# A helical minibinder against Penicillium cofilin

A methionine sits midway along a helix of cofilin from Penicillium, offering a flexible, nonpolar side chain to an approaching partner. This helix, with nearby loops and a strand, forms the site addressed by a 72-residue minibinder. Nothing here is measured: all structures and effects on binding are computed predictions.

Target sequence: MSNPSGISIADECMSAFNQLRSGPEATRPKFIIYKISDNNKSVMVEETSTVKDYEFFRRKLSAAVDKDGNPAPRYAIYDMEYDLGSEGKRTKAVFVHWGPCHASIKLSMLYASSVQQFKRAFGLNVSFFADSLEELEWAVVLKEVSGGQT

Starting binder: MKEEAEEVRAKAYEIVIQFRKKYSDVDPELMEELQEEFFEAFDELPFTIEDLIDMVEWMERKMERVNKEKLQ

Predicted structure:
């Protein structure tokens, strides 16, 4: 059945995610920032980084701008590390939907309407939405990621 | 097919009615702008009910942020 197309997801998006999840330790990305292309048709990789510093990620993500220089939304994945005590440290790929309060409403709606397609493509059931630097603070994200788990 | 699209459209109107009831006193101008953009997106892209729920949840978060800023 031929349907009107939704937003497409460039092959590089899954490639980067696979590297984050299973790439060699020395070269695997710690985070990926994705954007929807300026023609509003595809999700693409904007940046990957191996820097193991959450504040670096937080500043990179929150600095996102649109073509006019205004704050802009993004999707991102950060490989969050947490401690399981005697079992050592574990990591979890945390999906972040960055939707800053003052981004254009049209662009923000595009990201909001596309998020389920993106999550389904990557097998991610949980998204963490943040509209401000306060909501991206490590303690806030960690609480949300771990808060219902027992 | 046409019946399924009509069901999704009917749900979209219902969702917006509830949004308007909840936020009519917070920022009426922003409420109207968000509603307009919601339907513009809806008319241009195929949506499921799950997509509509995500869109309105974002609209609600936006309105809640504005409400908090006005109360400061």

The binder's second and third helices lie against target residues Ile105 to Arg120, including that methionine, Met109. Every swap is in the binder. Each trial modifies, and is compared with, the reference: the best design so far.

Trial 1. P46L+F47E changes the binder's loop, where Pro46 rests on target Pro4 and Phe47 on target Ser113. The predicted loss is large, and the variant has no reliable bound position. Replacing an aromatic ring with a charge may spoil packing, and losing proline may loosen the loop.

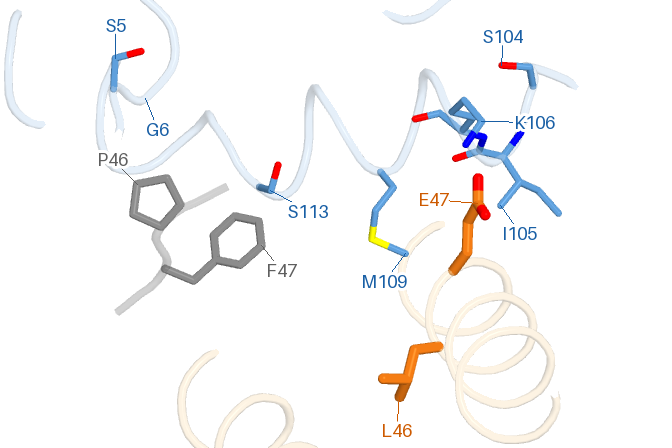
P46L+F47E laid onto the earlier pose near target Ser5, Met109 and Ser113, with old side chains gray, new ones orange and target residues blue. Dashes in these pictures mark polar contacts in a single prediction; some don't hold up in repeat predictions, and the text doesn't count them.

Trial 2. F38W+E50T alters Phe38, which grazes target Met109, and Glu50, which lies against target Gln116 and forms a salt bridge with Arg120. The variant comes out behind in the prediction. Its placement is uncertain; tryptophan may be too bulky, or threonine a poor substitute for the long acid.

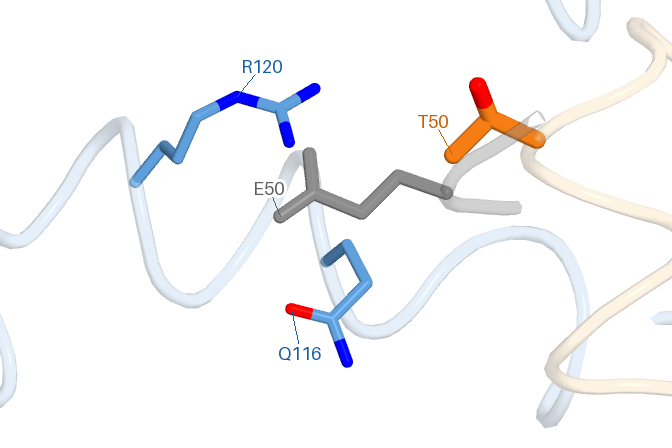
E50T beside target Gln116 and Arg120.

Trial 3. In L34E+K62S, the old leucine contacts target Ile105, and the lysine hydrogen-bonds to the backbone of target Cys101. The modelled interface deteriorates sharply, leaving no dependable pose. Glutamate plausibly suits the nonpolar isoleucine badly, while serine lacks lysine's reach.

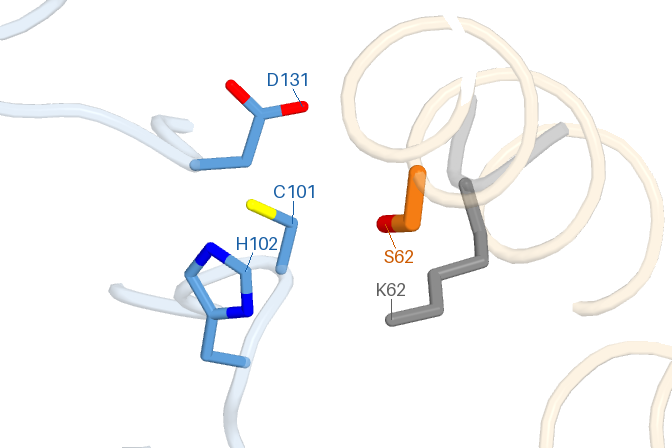
K62S near target Cys101, His102 and Asp131.

Trial 4. E37Q+M55R+E69D replaces Glu37, which touches target Ile105 and pairs with Lys106; Met55, which lies on target Met109 and Ser113; and Glu69, which has no steady partner. A large predicted loss follows. No convincing complex forms, perhaps because arginine brings a charge into methionine-to-methionine packing, though no swap is isolated.

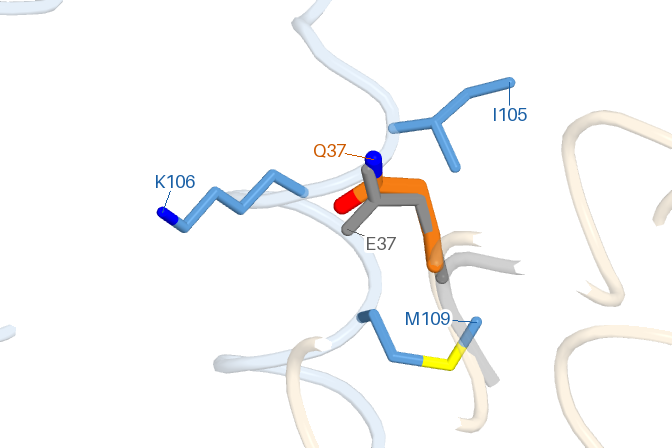
E37Q near target Ile105, Lys106 and Met109.

Trial 5. E33N+E37D+E40V changes glutamates along the second helix: Glu33 and Glu37 touch target Ile105, and Glu37 and Glu40 pair with target Lys106. The variant falls far behind in the prediction, with no trustworthy pose. Shorter side chains may weaken these contacts together, and all the replacements favor helices less than glutamate does.

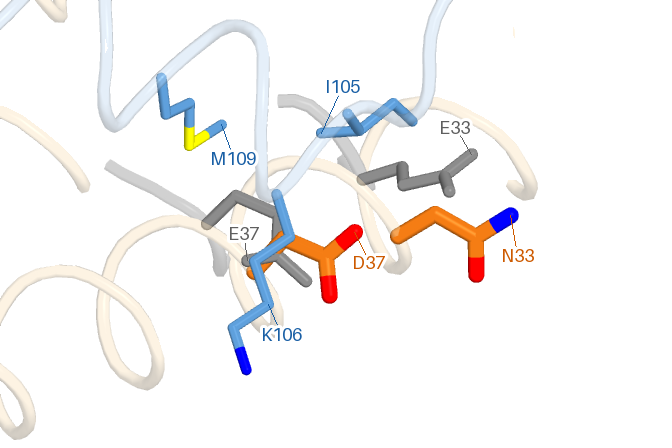
E37D and E33N near target Ile105, Lys106 and Met109.

Trial 6. E37A+W58R+R61K removes Glu37, the partner of target Ile105 and Lys106, and changes the third helix. There Trp58 spans target Ile105, Ser108, Met109, Ala112 and Phe129, while Arg61 meets Phe129 and pairs with Glu135. The predicted loss is severe, and the binding arrangement is unresolved. Putting a charge in place of the broad ring on this largely nonpolar patch is the likeliest cause.

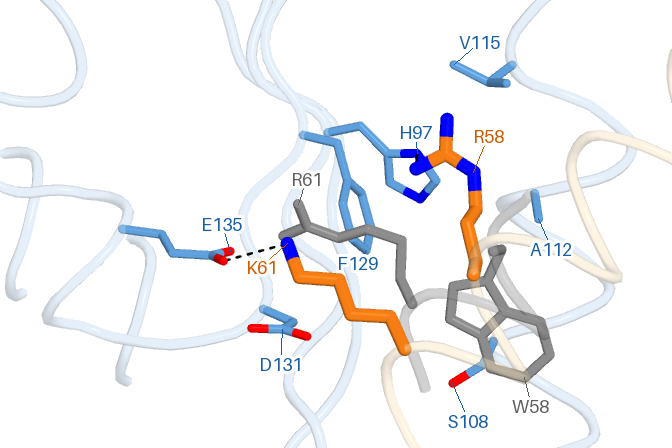
W58R and R61K near target Ser108, Ala112, Phe129 and Glu135.

Trial 7. T48E+R65H replaces Thr48, which has no lasting contact, and Arg65, which touches target Cys101 and pairs with Asp131. The modelled interface improves, making this the reference. His65 keeps the Cys101 contact without the salt bridge, and Glu48 just reaches target Arg120, which loses its bridge to binder Glu50. Extra negative charge near Arg120 may help, but the contacts do not clearly explain the gain.

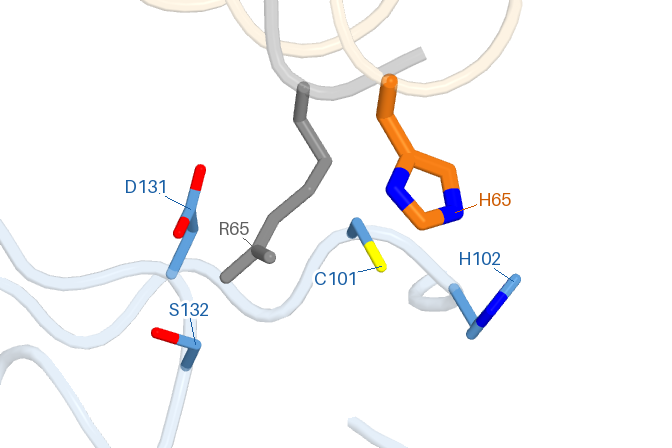
R65H near target Cys101, His102 and Asp131.

Trial 8. E37A+L45R again takes Glu37 from target Ile105 and Lys106, and replaces Leu45, now resting on target Ser5 and Gly6. The pair comes out ahead in the prediction and is carried forward. Ala37 contacts target Met109, while Arg45 retains Gly6. A small, helix-favoring side chain may fit well beside the methionine; the Glu37 salt bridge appears dispensable.

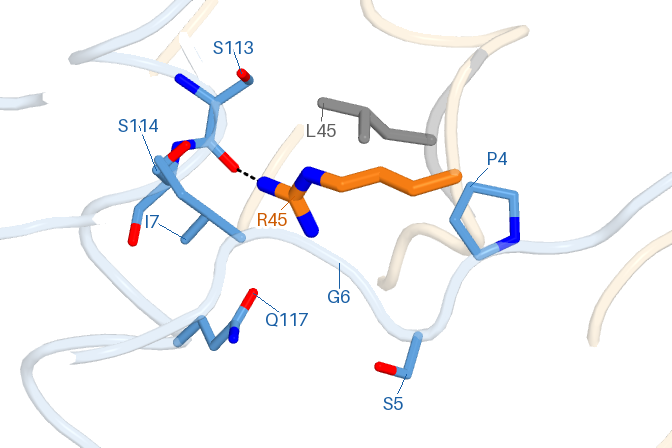
L45R near target Ser5, Gly6 and Gln117.

Trial 9. E33A+E40K+R45Q alters Glu33 on target Ile105, Glu40 paired with target Lys106, and Arg45 on target Gly6. The result is a predicted loss. Ala33 only brushes Ile105, Lys40 finds no steady partner, and Gln45 skims the region around target Ser5 and Ser113. Thinner packing, or a positive charge facing Lys106, could be responsible.

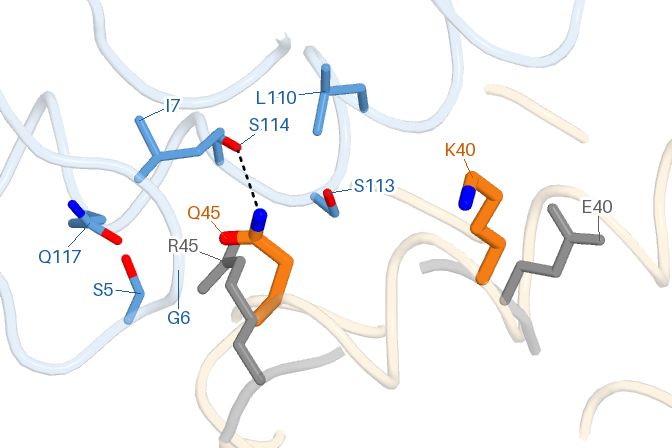
R45Q and E40K, with target Ser5, Gly6, Ser113 and Gln117.

Trial 10. A41Q+P46N+W58Y changes Ala41, which grazes target Met109 and Ser113; Pro46, now without a steady contact; and Trp58, on target Ile105, Ser108, Met109 and Phe129. A predicted gain makes this the reference. Gln41 settles against target Met109, Leu110 and Ser113, and Asn46 meets Pro4. Tyr58 keeps Ser108 and Met109, binder Lys62 reaches Ile105, and Arg45 leaves Gly6. Glutamine may fill space that alanine leaves empty while tyrosine preserves aromatic packing, but the credit cannot be divided.

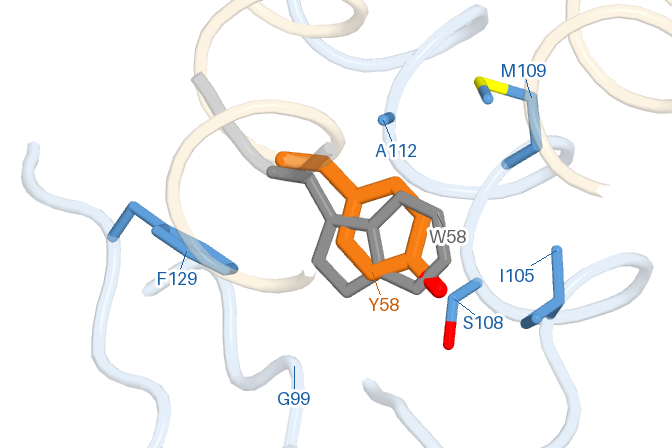
W58Y near target Ile105, Ser108, Met109 and Phe129.

Trial 11. E7R+V16M changes first-helix residues that make no steady target contact. The prediction is essentially unchanged, so the reference stays. Neither replacement engages the target, which probably explains the tie, although binder Asn46 loses its contact with target Pro4.

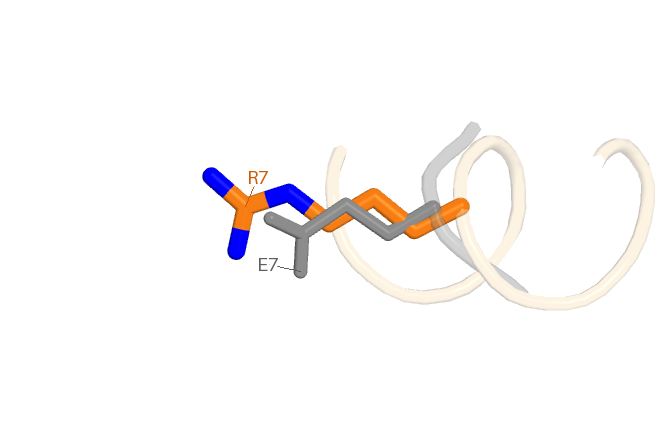
E7R, with no target residue close enough to draw.

Trial 12. E48D+R61V shortens Glu48, now paired with target Arg120, and replaces Arg61, which lies on target Phe129 and bridges to Asp131 and Glu135. The modelled interface deteriorates. Asp48 keeps its salt bridge, whereas Val61 touches Phe129 and Asp131 but offers the acids no polar partner, a possible cause of the loss.

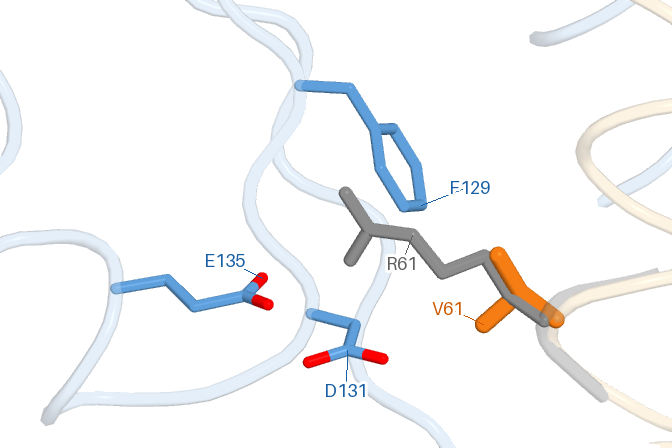
R61V beside target Phe129, Asp131 and Glu135.

Trial 13. L30Y+E50D enlarges Leu30, in slight contact with target Ile105, and shortens Glu50, which rests on target Gln116. In the prediction, this variant comes out behind. Tyr30 contacts Ile105 more fully, but Asp50 hardly reaches Gln116, and binder Asp54 loses its packing there. Despite new hydrogen bonds to target Ser113, poorer coverage of Gln116 may decide the result, consistent with trial 2.

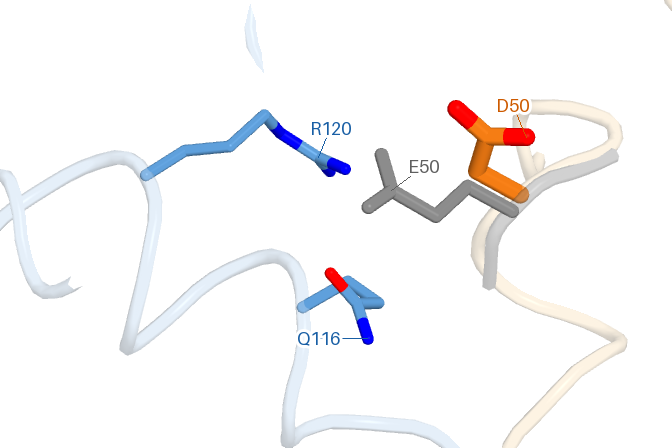
E50D beside target Gln116 and Arg120.

Trial 14. D43I+E57A replaces Asp43, which brushes target Pro4, and Glu57, which touches target Phe129. There is no clear predicted change, and the reference stands. Neither new residue holds a contact. Binder His65 leaves target Cys101 and Asp131, while binder Phe38 gains Met109 and Gln41 hydrogen-bonds to Ser113, shifts that may offset each other.

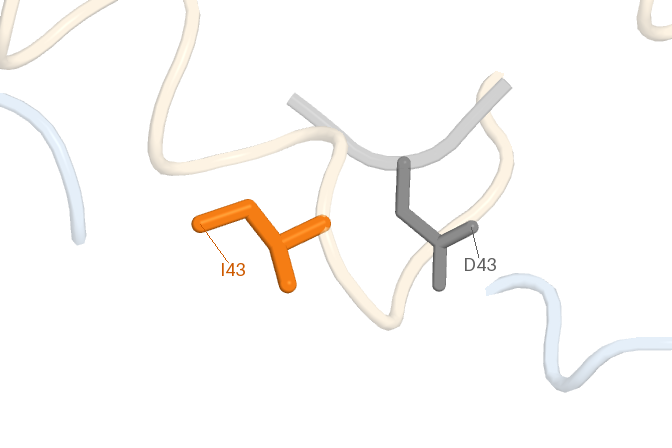
D43I, with the old binder laid onto the new pose and no target residue close enough to draw.

Trial 15. E40L+R61S removes the Glu40 bridge to target Lys106 and replaces Arg61, the partner of target Phe129, Asp131 and Glu135. The prediction stays about level, and the swaps are not kept. Leu40 has no steady contact, but Ser61 touches Phe129 and hydrogen-bonds to Asp131. Compared with valine in trial 12, this suggests that a polar group can suffice here, though new hydrogen bonds to target Ser113 may also compensate.

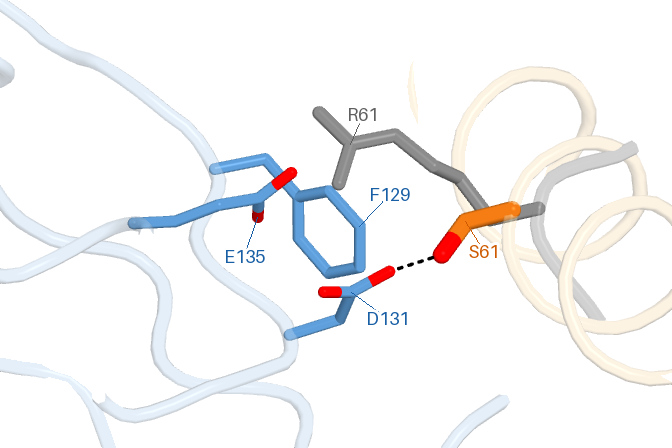
R61S beside target Phe129, Asp131 and Glu135.

Trial 16. L34A+M55G trims Leu34, on target Ile105, and Met55, on target Met109, Ala112 and Ser113. The variant lands far behind in the prediction, with no credible pose. Lost nonpolar packing is the likely reason, in keeping with trials 3 and 4, and glycine may also destabilize the helix.

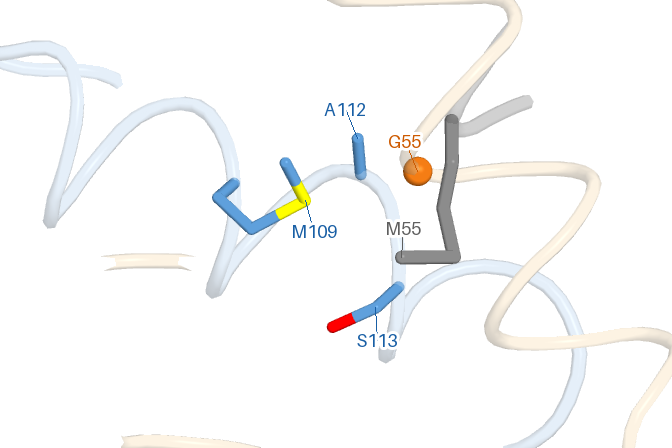
M55G near target Met109, Ala112 and Ser113.

Trial 17. E29K+I53L+N67D changes residues with no lasting target contact. The modelled interface is about as good as before, and the reference is retained. Binder Asp51 gains a contact with target Gln116, but the new side chains remain unengaged, presumably why they matter little.

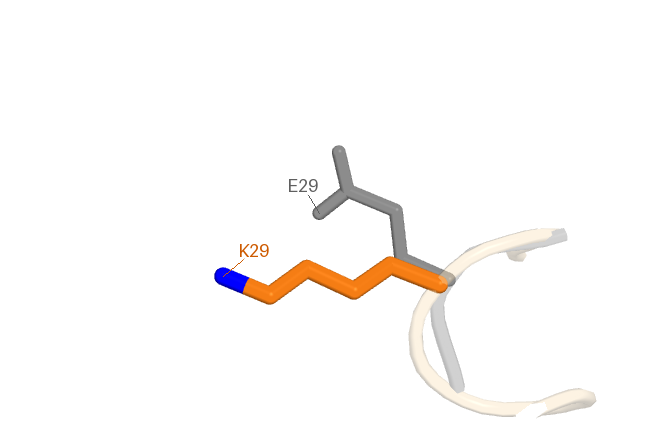
E29K, with no target residue near enough to show.

The best design overall comes from trial 10 and carries E37A+A41Q+L45R+P46N+T48E+W58Y+R65H. It comes out far ahead of the start in the prediction, with a confidently modelled interface.

Final binder: MKEEAEEVRAKAYEIVIQFRKKYSDVDPELMEELQEAFFEQFDERNFEIEDLIDMVEYMERKMEHVNKEKLQ

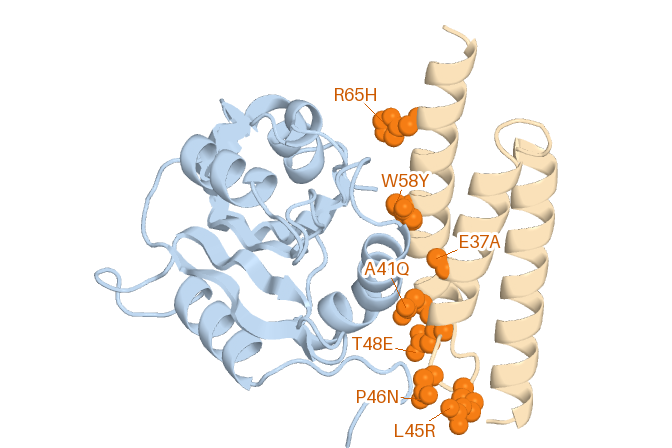
The final complex, with the target pale blue, the binder pale orange and side chains that differ from the start as orange spheres.

The predictions favor close, uncharged packing around target Ile105 and Met109: leucine at binder position 34, methionine at 55 and an aromatic ring at 58, supported by Ala37 and Gln41. Binder Phe47 covers target Ser5 and Ser113. Around this center they favor polar partners: binder Glu48 and Asp51 for target Arg120, Glu50 and Asp54 for Gln116, Lys62 for the Cys101 backbone, and His65 with arginine or perhaps serine at 61 for Asp131. Salt bridges to target Lys106 appear negotiable. The changes to avoid are charges at binder positions 34, 47, 55 and 58, trimming Leu34 and Met55, and shortening Glu50. Because every trial combines swaps, these preferences remain inferences about individual positions.